# Side-chain swaps in a minibinder against a Brevibacillus DNA alkylation repair protein

The target was a DNA alkylation repair protein from Brevibacillus: MLSSLLPFTLLAEREYQYVAMDLLEKRKKQLTPEHLPWIVHWITTKSWWDTVDYLAAHTTGKLFSLYPELIRPNVTAWVQGDDIWLARTAILFQLSYKAKTDQELLFSLIESCAASNQFFIQKAIGWSLREYAKTEPEAVRGFAERTVLSNLSKREALKHLG

The starting minibinder was: MTQEEIRQALLEAIEDSKRFAEHFKERYGKRDPDFLEYLEELIADEEGKVDDPEFLEQFRRIFL

Modelled complex:
């Protein structure tokens, strides 16, 4: 009986997360540094990979584009810390930056996490590189060839490069 | 936990991810089709892992 209630409990919690994300998305262009602790709270408190990836790419990515001075102090701490979702956010916040991607930072953050055996870190590495390869295919190919990446990360990074 | 219990928890998480992808598609899918594709690929990858014992154990360690 209790196990049959878990899906309803999870749904109710997830619906609150959807509301919070919708509110942050509506205020995306009005984000300020004061919003960062709230974003971090959601990333670390109710960690679900899809909500984390949305918060990374859309919310955190937008905040950091508006306030670039926030980037390095936070993302360097996140990849060195114990929270895999913050480390994943550090890898993914540039997912939609395309030509505006800070390549040296992206590669450095990935290198900091490259030895991880956690699927969710390895997948984030591969994914961020695959998306960046749409903009800089030769830079990603070169990075993947010279860097020791997990098999999963490397396969994902090169998935669409011939 | 048994492998079957872990698998069932993963299946529930996948259904939650599908609901999130539908929510995203309805509200933001035309604005960001690349992220929608990413979400759909994430779900497919997870579905491909439901019988992988190493993935199930990592899922258990992180989420259960």
């Amino acid at each position: 009986m209790l196990s049959s209630l878990l899906p309803f409990t999870l749904l109710a919690e997830r619906e609150y997360q959807y509301v919070a994300m919708d509110l942050l998305e509506k205020r995306k262009k009005q984000l300020t540094p004061e919003h960062l602790p709230w974003i971090v709270h959601w990333i670390t408190t109710k960690s679900w990979w899809d909500t984390v990836d949305y918060l990374a790419a859309h919310t955190t990515g937008k905040l950091f584009s508006l306030y670039p001075e926030l980037i390095r102090p936070n993302v360097t701490a996140w990849v060195q810390g114990d929270d895999i979702w913050l480390a994943r956010t550090a890898i993914l916040f540039q997912l939609s930056y395309k030509a505006k991607t800070d390549q040296e930072l992206l590669f450095s953050l990935i290198e900091s996490c490259a030895a991880s055996n956690q699927f969710f870190i390895q997948k984030a590495i591969g994914w961020s590189l695959r998306e960046y390869a749409k903009t800089e295919p030769e830079a990603v190919r070169g990075f993947a060839e010279r860097t020791v990446l997990s098999n999963l990360s490397k396969r994902e990074a090169l998935k669409h490069l011939g | 936990m048994t492998q079957e219990e872990i698998r069932q928890a993963l299946l529930e998480a996948i259904e939650d991810s599908k609901r999130f992808a539908e929510h995203f598609k309805e509200r933001y899918g035309k604005r960001d089709p690349d992220f929608l594709e990413y979400l759909e690929e994430l779900i497919a990858d997870e579905e491909g892992k439901v019988d992988d014992p190493e993935f199930l154990e990592q899922f258990r360690r992180i989420f259960l």

All structures and rankings described here were computed, and none rests on a measurement of binding.

## Helices 2 and 3 near target W49, F120 and W127

Step 1 swapped L to E at position 42 of the binder, and the variant ranked about level with the start. In helix 2, L42 had rested against target W49 and W127. Glutamate kept the first contact and traded the second for a salt bridge to target K123, while binder E41 lost its bridge to target R130. Gains and losses may have cancelled, and the start remained the current lead.

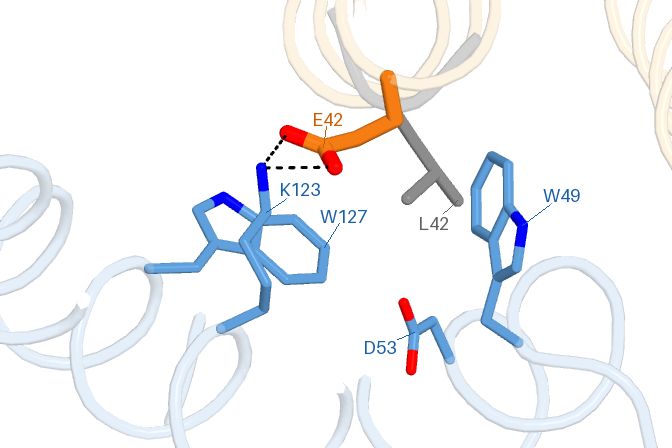
L to E at position 42, with the old side chain gray, the new one orange, and target W49, D53, K123 and W127 blue. Only one of the repeated predictions is pictured each time, with dashes for its possible hydrogen bonds; the text follows the consensus of the predictions, so the two can differ.

Step 2, I to M at position 62, also left the ranking essentially unchanged. This helix 3 residue had touched target I84 and F120. The longer methionine reached target W85 as well, without evident benefit, so isoleucine stayed.

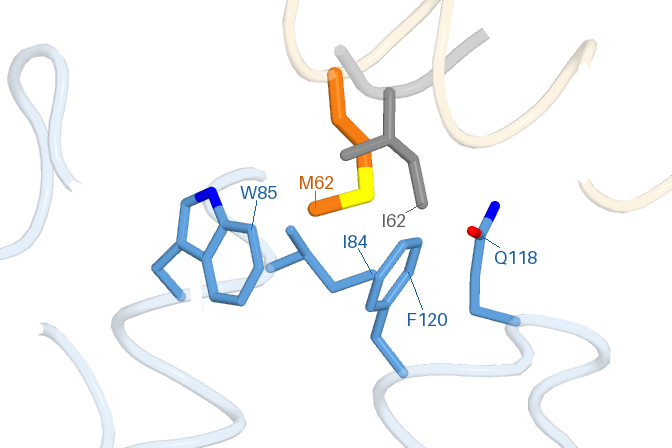
I to M at position 62, beside target I84, W85 and F120.

Step 3 tried E to K at position 41 and ranked far lower. E41, in helix 2, had formed a salt bridge with target R130. The variant could not be placed reliably on the target, so its contacts were unknown, but a positive charge facing arginine plausibly turned attraction into repulsion.

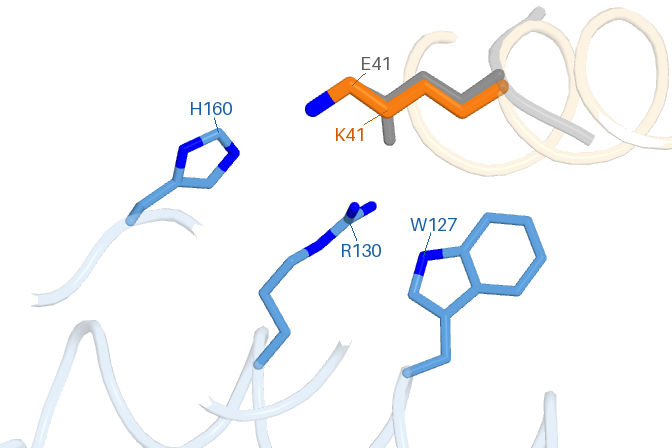
E to K at position 41, overlaid on the earlier design's pose near target W127, R130 and H160.

In step 4, Y to H at position 38 ranked higher and became the current lead. The helix 2 tyrosine had hydrogen-bonded to target D53 and R88 and lain against W127. Histidine kept the D53 bond and the W127 contact but gave up R88. The smaller ring may have fitted this partly polar site more easily, although contacts also shifted elsewhere.

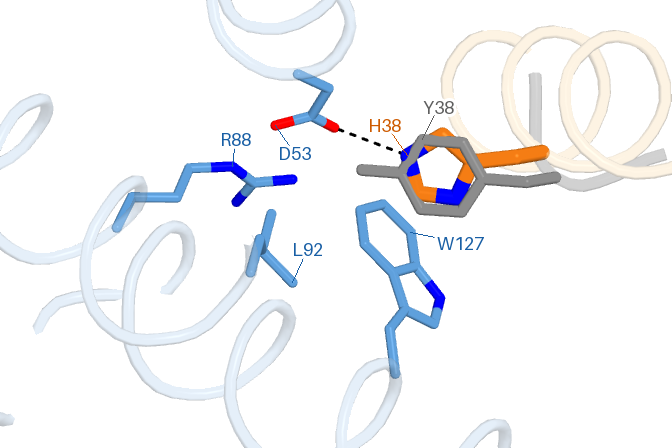
Y to H at position 38, among target D53, R88 and W127.

## The loop at target H58 and the length of helix 2

Step 5 swapped D to S at position 32, and the design ranked lower. From the loop between helices 1 and 2, aspartate had hydrogen-bonded to target H58. The shorter, uncharged serine only grazed that ring, which suggested that the bond helped anchor the loop.

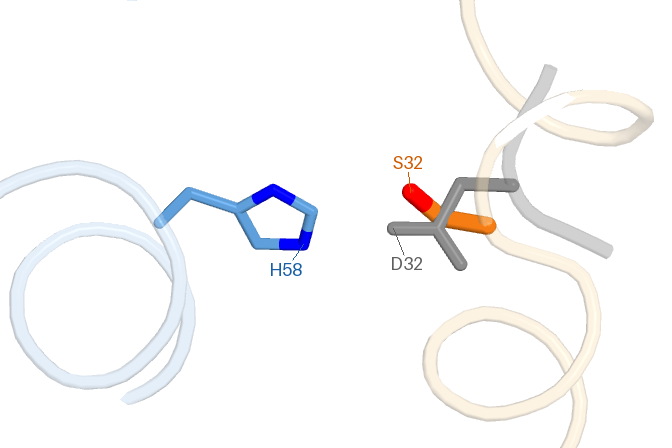
D to S at position 32, next to target H58.

With L to M at position 42, step 6 ranked higher, and the swap was carried forward. Leucine had by then been touching target W49 and D50, whereas methionine lay against W49, F120 and K123. Its flexible, unbranched chain probably suited the space between the two aromatic rings and the lysine.

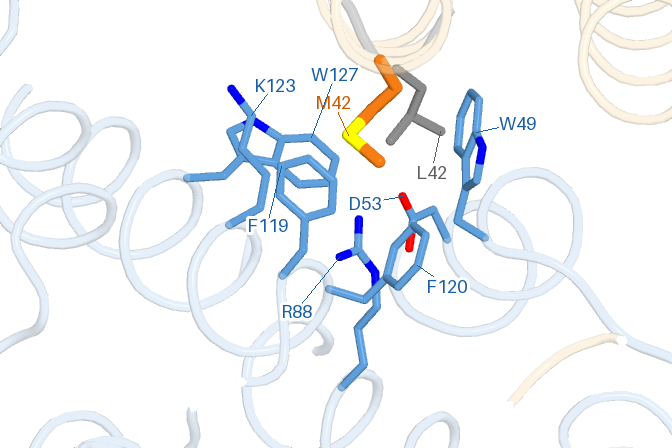
L to M at position 42, among target W49, F120 and K123.

Step 7, K to W at position 49, ranked lower. The binder's lysine in helix 2 had leaned on target F119, and tryptophan added target L152. However, binder E46 lost its hydrogen bond to target W48, and binder D45 came near the like charge of target E156. These changes may have outweighed the extra packing.

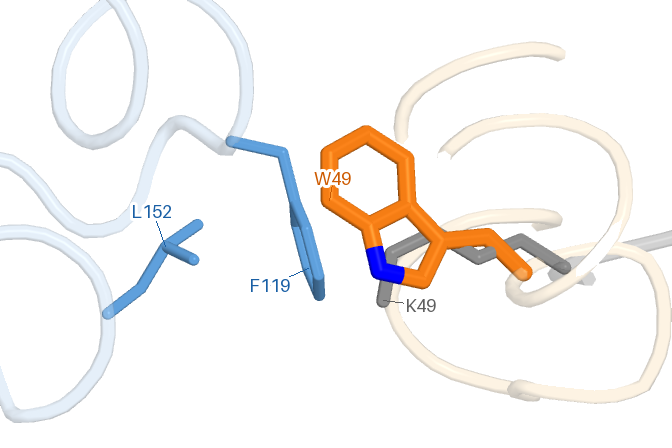
K to W at binder position 49, beside target F119 and L152.

Step 8 changed M to F at position 42 and ranked lower too. Phenylalanine retained methionine's partners and added target F119, but the bond from binder E46 to target W48 again disappeared. A rigid ring perhaps fitted less comfortably than a flexible chain, despite touching more of the target.

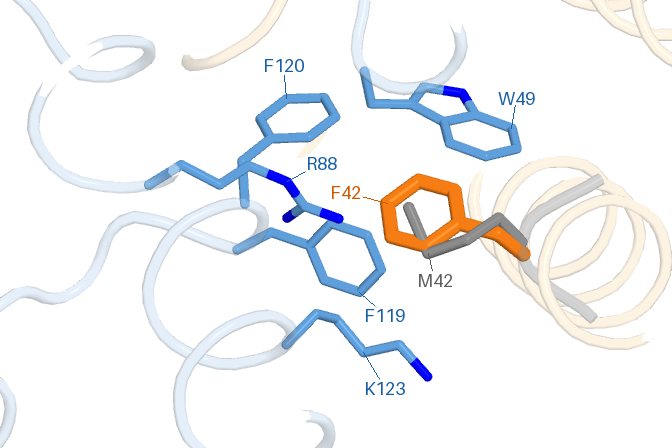
M to F at position 42, among target W49, F119, F120 and K123.

## Helices 1 and 2 near target Y18, W49 and W127

In step 9, E to K at position 12 made no real difference to the rank. Neither side chain held a lasting contact with the target from this part of helix 1, which probably explained why reversing the charge was tolerated.

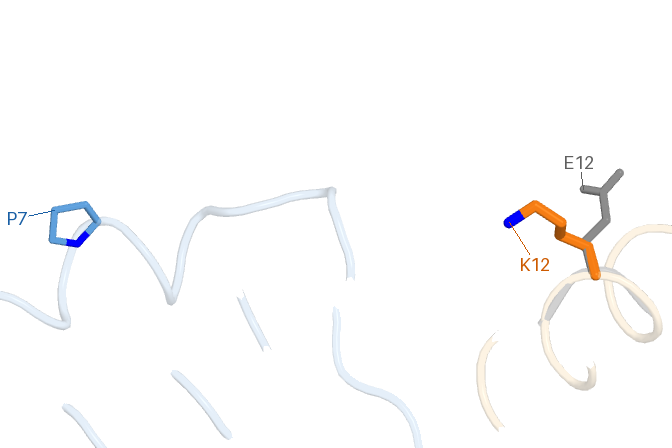
E to K at position 12, with target P7.

Step 10 tried E to L at position 12 and likewise ranked about the same. Leucine also found no stable partner, and a salt bridge that appeared between binder D16 and target R14 brought no clear advantage. The current lead kept E12.

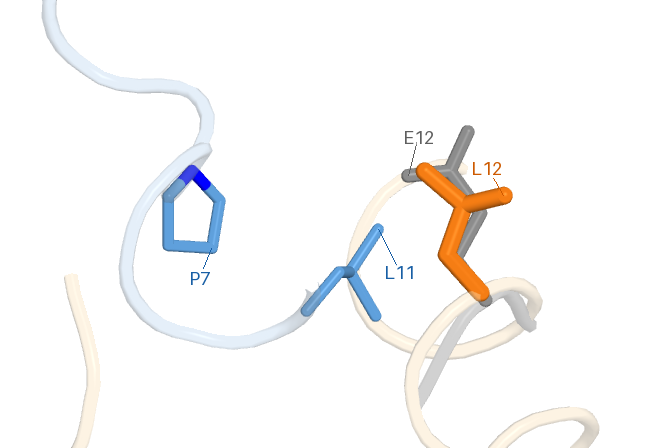
E to L at position 12, with target P7 and L11.

Step 11, E to L at position 46, ranked on a par with the current lead and was not adopted. The helix 2 glutamate had hydrogen-bonded to target W48 and W49. Leucine instead made nonpolar contact with both, and with target F119 and F120. In this background, packing seemed to compensate for the lost bonds and little more.

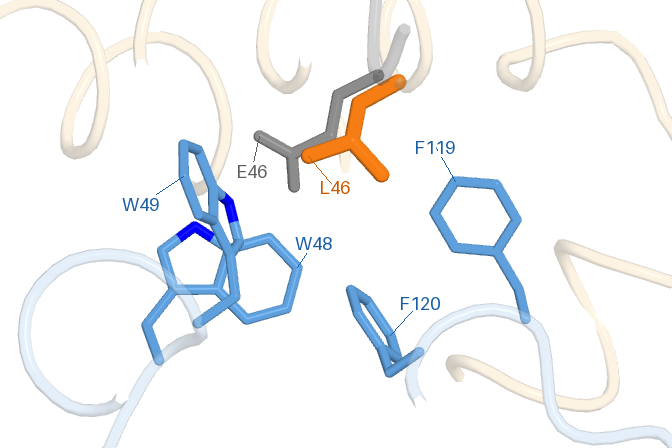
E to L at position 46, among target W48, W49, F119 and F120.

The rank held steady in step 12, which swapped F to Y at position 20. From helix 1, phenylalanine had covered target Y18, M21, D50, T51 and Y54. The more polar tyrosine let go of T51 and Y54, a loss perhaps offset by a salt bridge from binder D16 to target R14. F20 was retained.

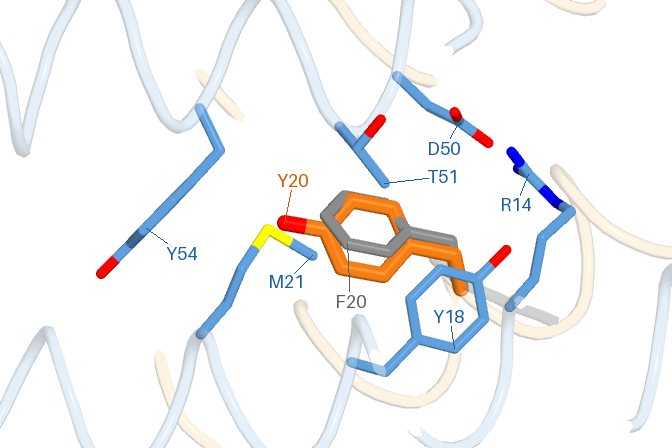
F to Y at position 20, among target Y18, M21, D50, T51 and Y54.

Step 13 swapped M to E at position 42 and ranked far lower. Glutamate touched target W49 and formed a salt bridge with K123, but lost methionine's contact with F120. It had matched leucine in step 1, though that comparison involved a different background and a residue that methionine later outranked. The salt bridge apparently could not replace methionine's nonpolar fit.

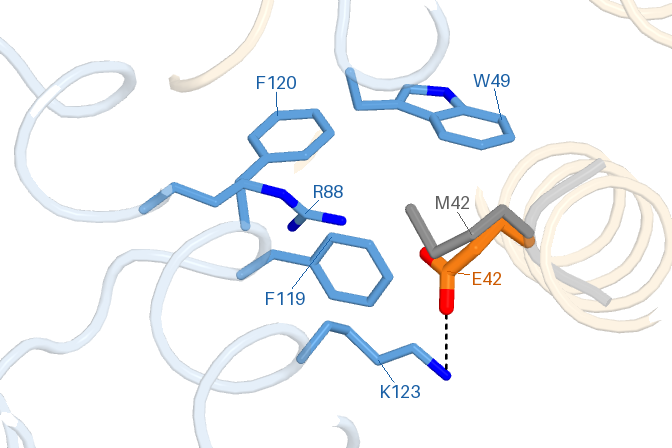
M to E at position 42, among target W49, F120 and K123.

After R to G at position 19, step 14 ranked much as before. The helix 1 arginine had had no consistent target partner, and glycine merely brushed target Y18. Little seemed to depend on this side chain, and R19 stayed.

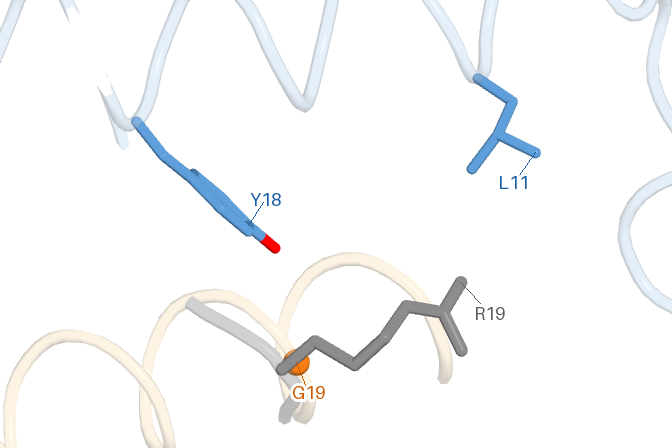
R to G at position 19, with target L11 and Y18.

Step 15, H to R at position 38, ranked lower. Arginine preserved the contact with target W127 but lost histidine's hydrogen bond to target D53 and brought its positive charge close to target R130. Both the missing bond and the repulsion probably counted against it.

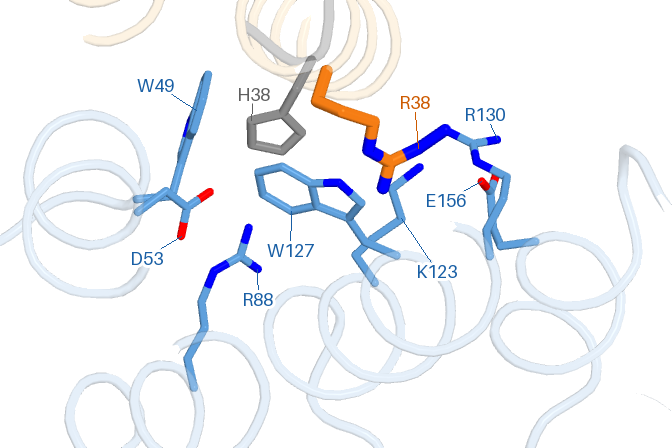
H to R at position 38, among target D53, W127 and R130.

## Around target S47, W48, W49 and D50

Step 16 swapped S to D at position 17, and the variant ranked lower. The helix 1 serine had sat against target W49 and hydrogen-bonded to D50. Aspartate gained a salt bridge to target R14 and a hydrogen bond to W49, but it put a negative charge beside D50, which likely cost more than those bonds returned.

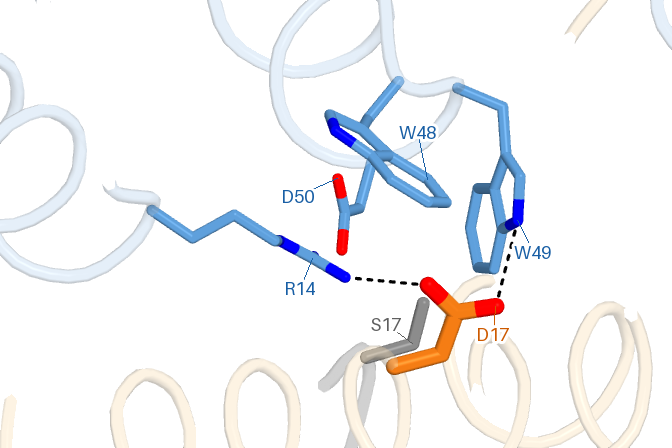
S to D at position 17, near target R14, W49 and D50.

In step 17, S to M at position 17 ranked far lower. Methionine still touched target W49 but made no bond to D50, and binder E46 and F59 both lost interactions with target W48. Together, the two swaps suggested that this site preferred a small hydrogen-bond donor.

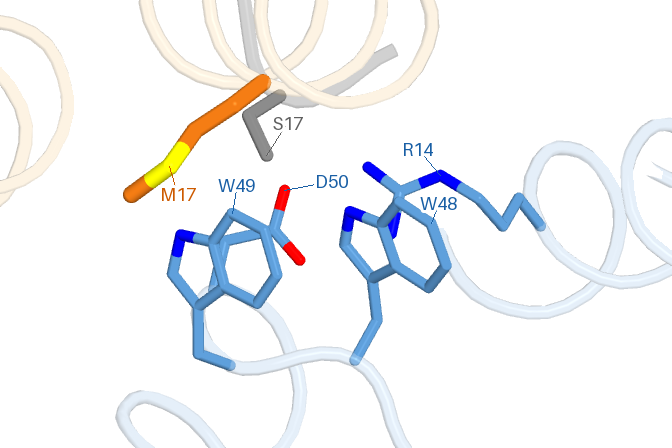
S to M at position 17, near target W48, W49 and D50.

Step 18 changed F to Q at position 63, ranked higher and became the current lead. Near the end of helix 3, phenylalanine had rested on target W48. Glutamine kept that contact and added a hydrogen bond to the backbone of target S47. Its amide could serve this loop in a way that a phenyl ring could not, which probably explained the gain.

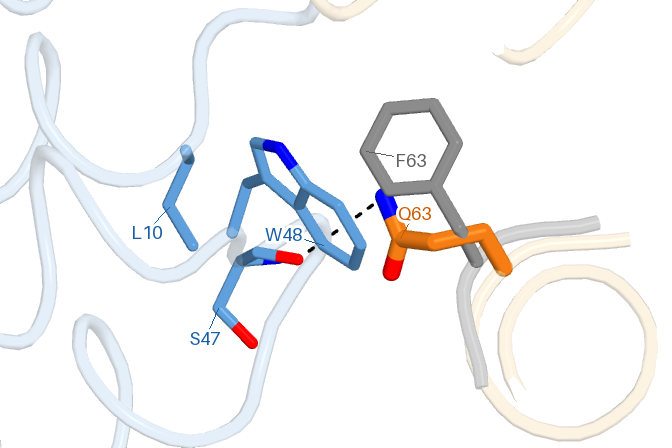
F to Q at position 63, beside target S47 and W48.

Step 19 repeated E to L at position 46, which now ranked higher and was kept. Leucine replaced the hydrogen bonds to target W48 and W49 with packing against both rings and F120, while binder A13 and S17 picked up hydrogen bonds to W48. Much the same had happened in step 11, so the contacts did not explain the different result. The backgrounds differed only at binder position 63, suggesting that these two neighbors of target W48 influenced each other.

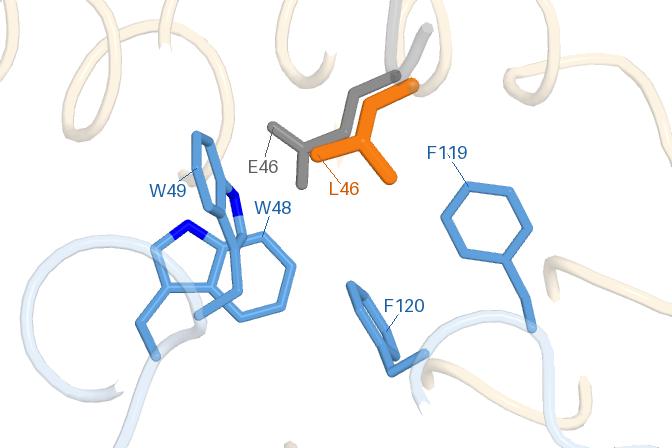
E to L at position 46, among target W48, W49, F119 and F120.

## The interface as a whole

The best design of the series was: MTQEEIRQALLEAIEDSKRFAEHFKERYGKRDPDFLEHLEEMIADLEGKVDDPEFLEQFRRIQL

It ranked far higher than the start and had a confidently predicted interface. It carried Y to H at position 38, L to M at position 42, E to L at position 46 and F to Q at position 63.

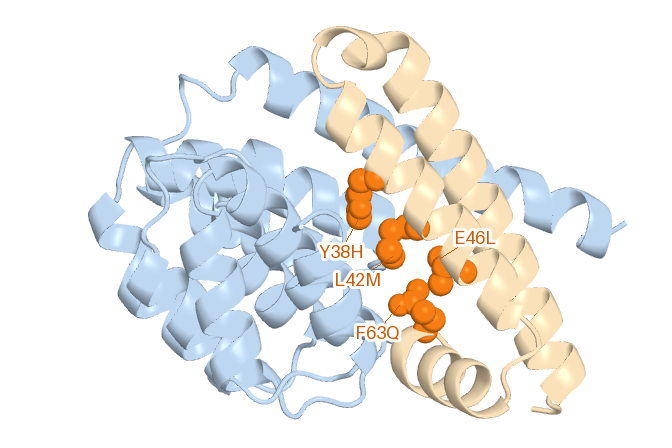
The final complex, with the target pale blue, the binder pale orange and the side chains that differ from the start as orange spheres.

The predictions favored a nonpolar center against target W48, W49 and F120, with flexible methionine at binder position 42 and, once Q63 was present, leucine at 46. Binder F20 and I62 extended the packing, and tolerated tyrosine and methionine respectively.

Around that center, the predictions favored closely matched polar groups. These were a small serine at 17 for target D50, aspartate at 32 for target H58, histidine at 38 for target D53, glutamate at 41 for target R130 and glutamine at 63 for the backbone of target S47.

They disfavored positive charge at binder positions 38 and 41, an acidic or long side chain at 17, glutamate in place of M42, and the bulky rings tried at 42 and 49. Positions 12 and 19 were indifferent to the swaps tested. Added contacts alone were a poor guide to predicted binding, which appeared to depend more on how well each side chain's size and charge suited its site.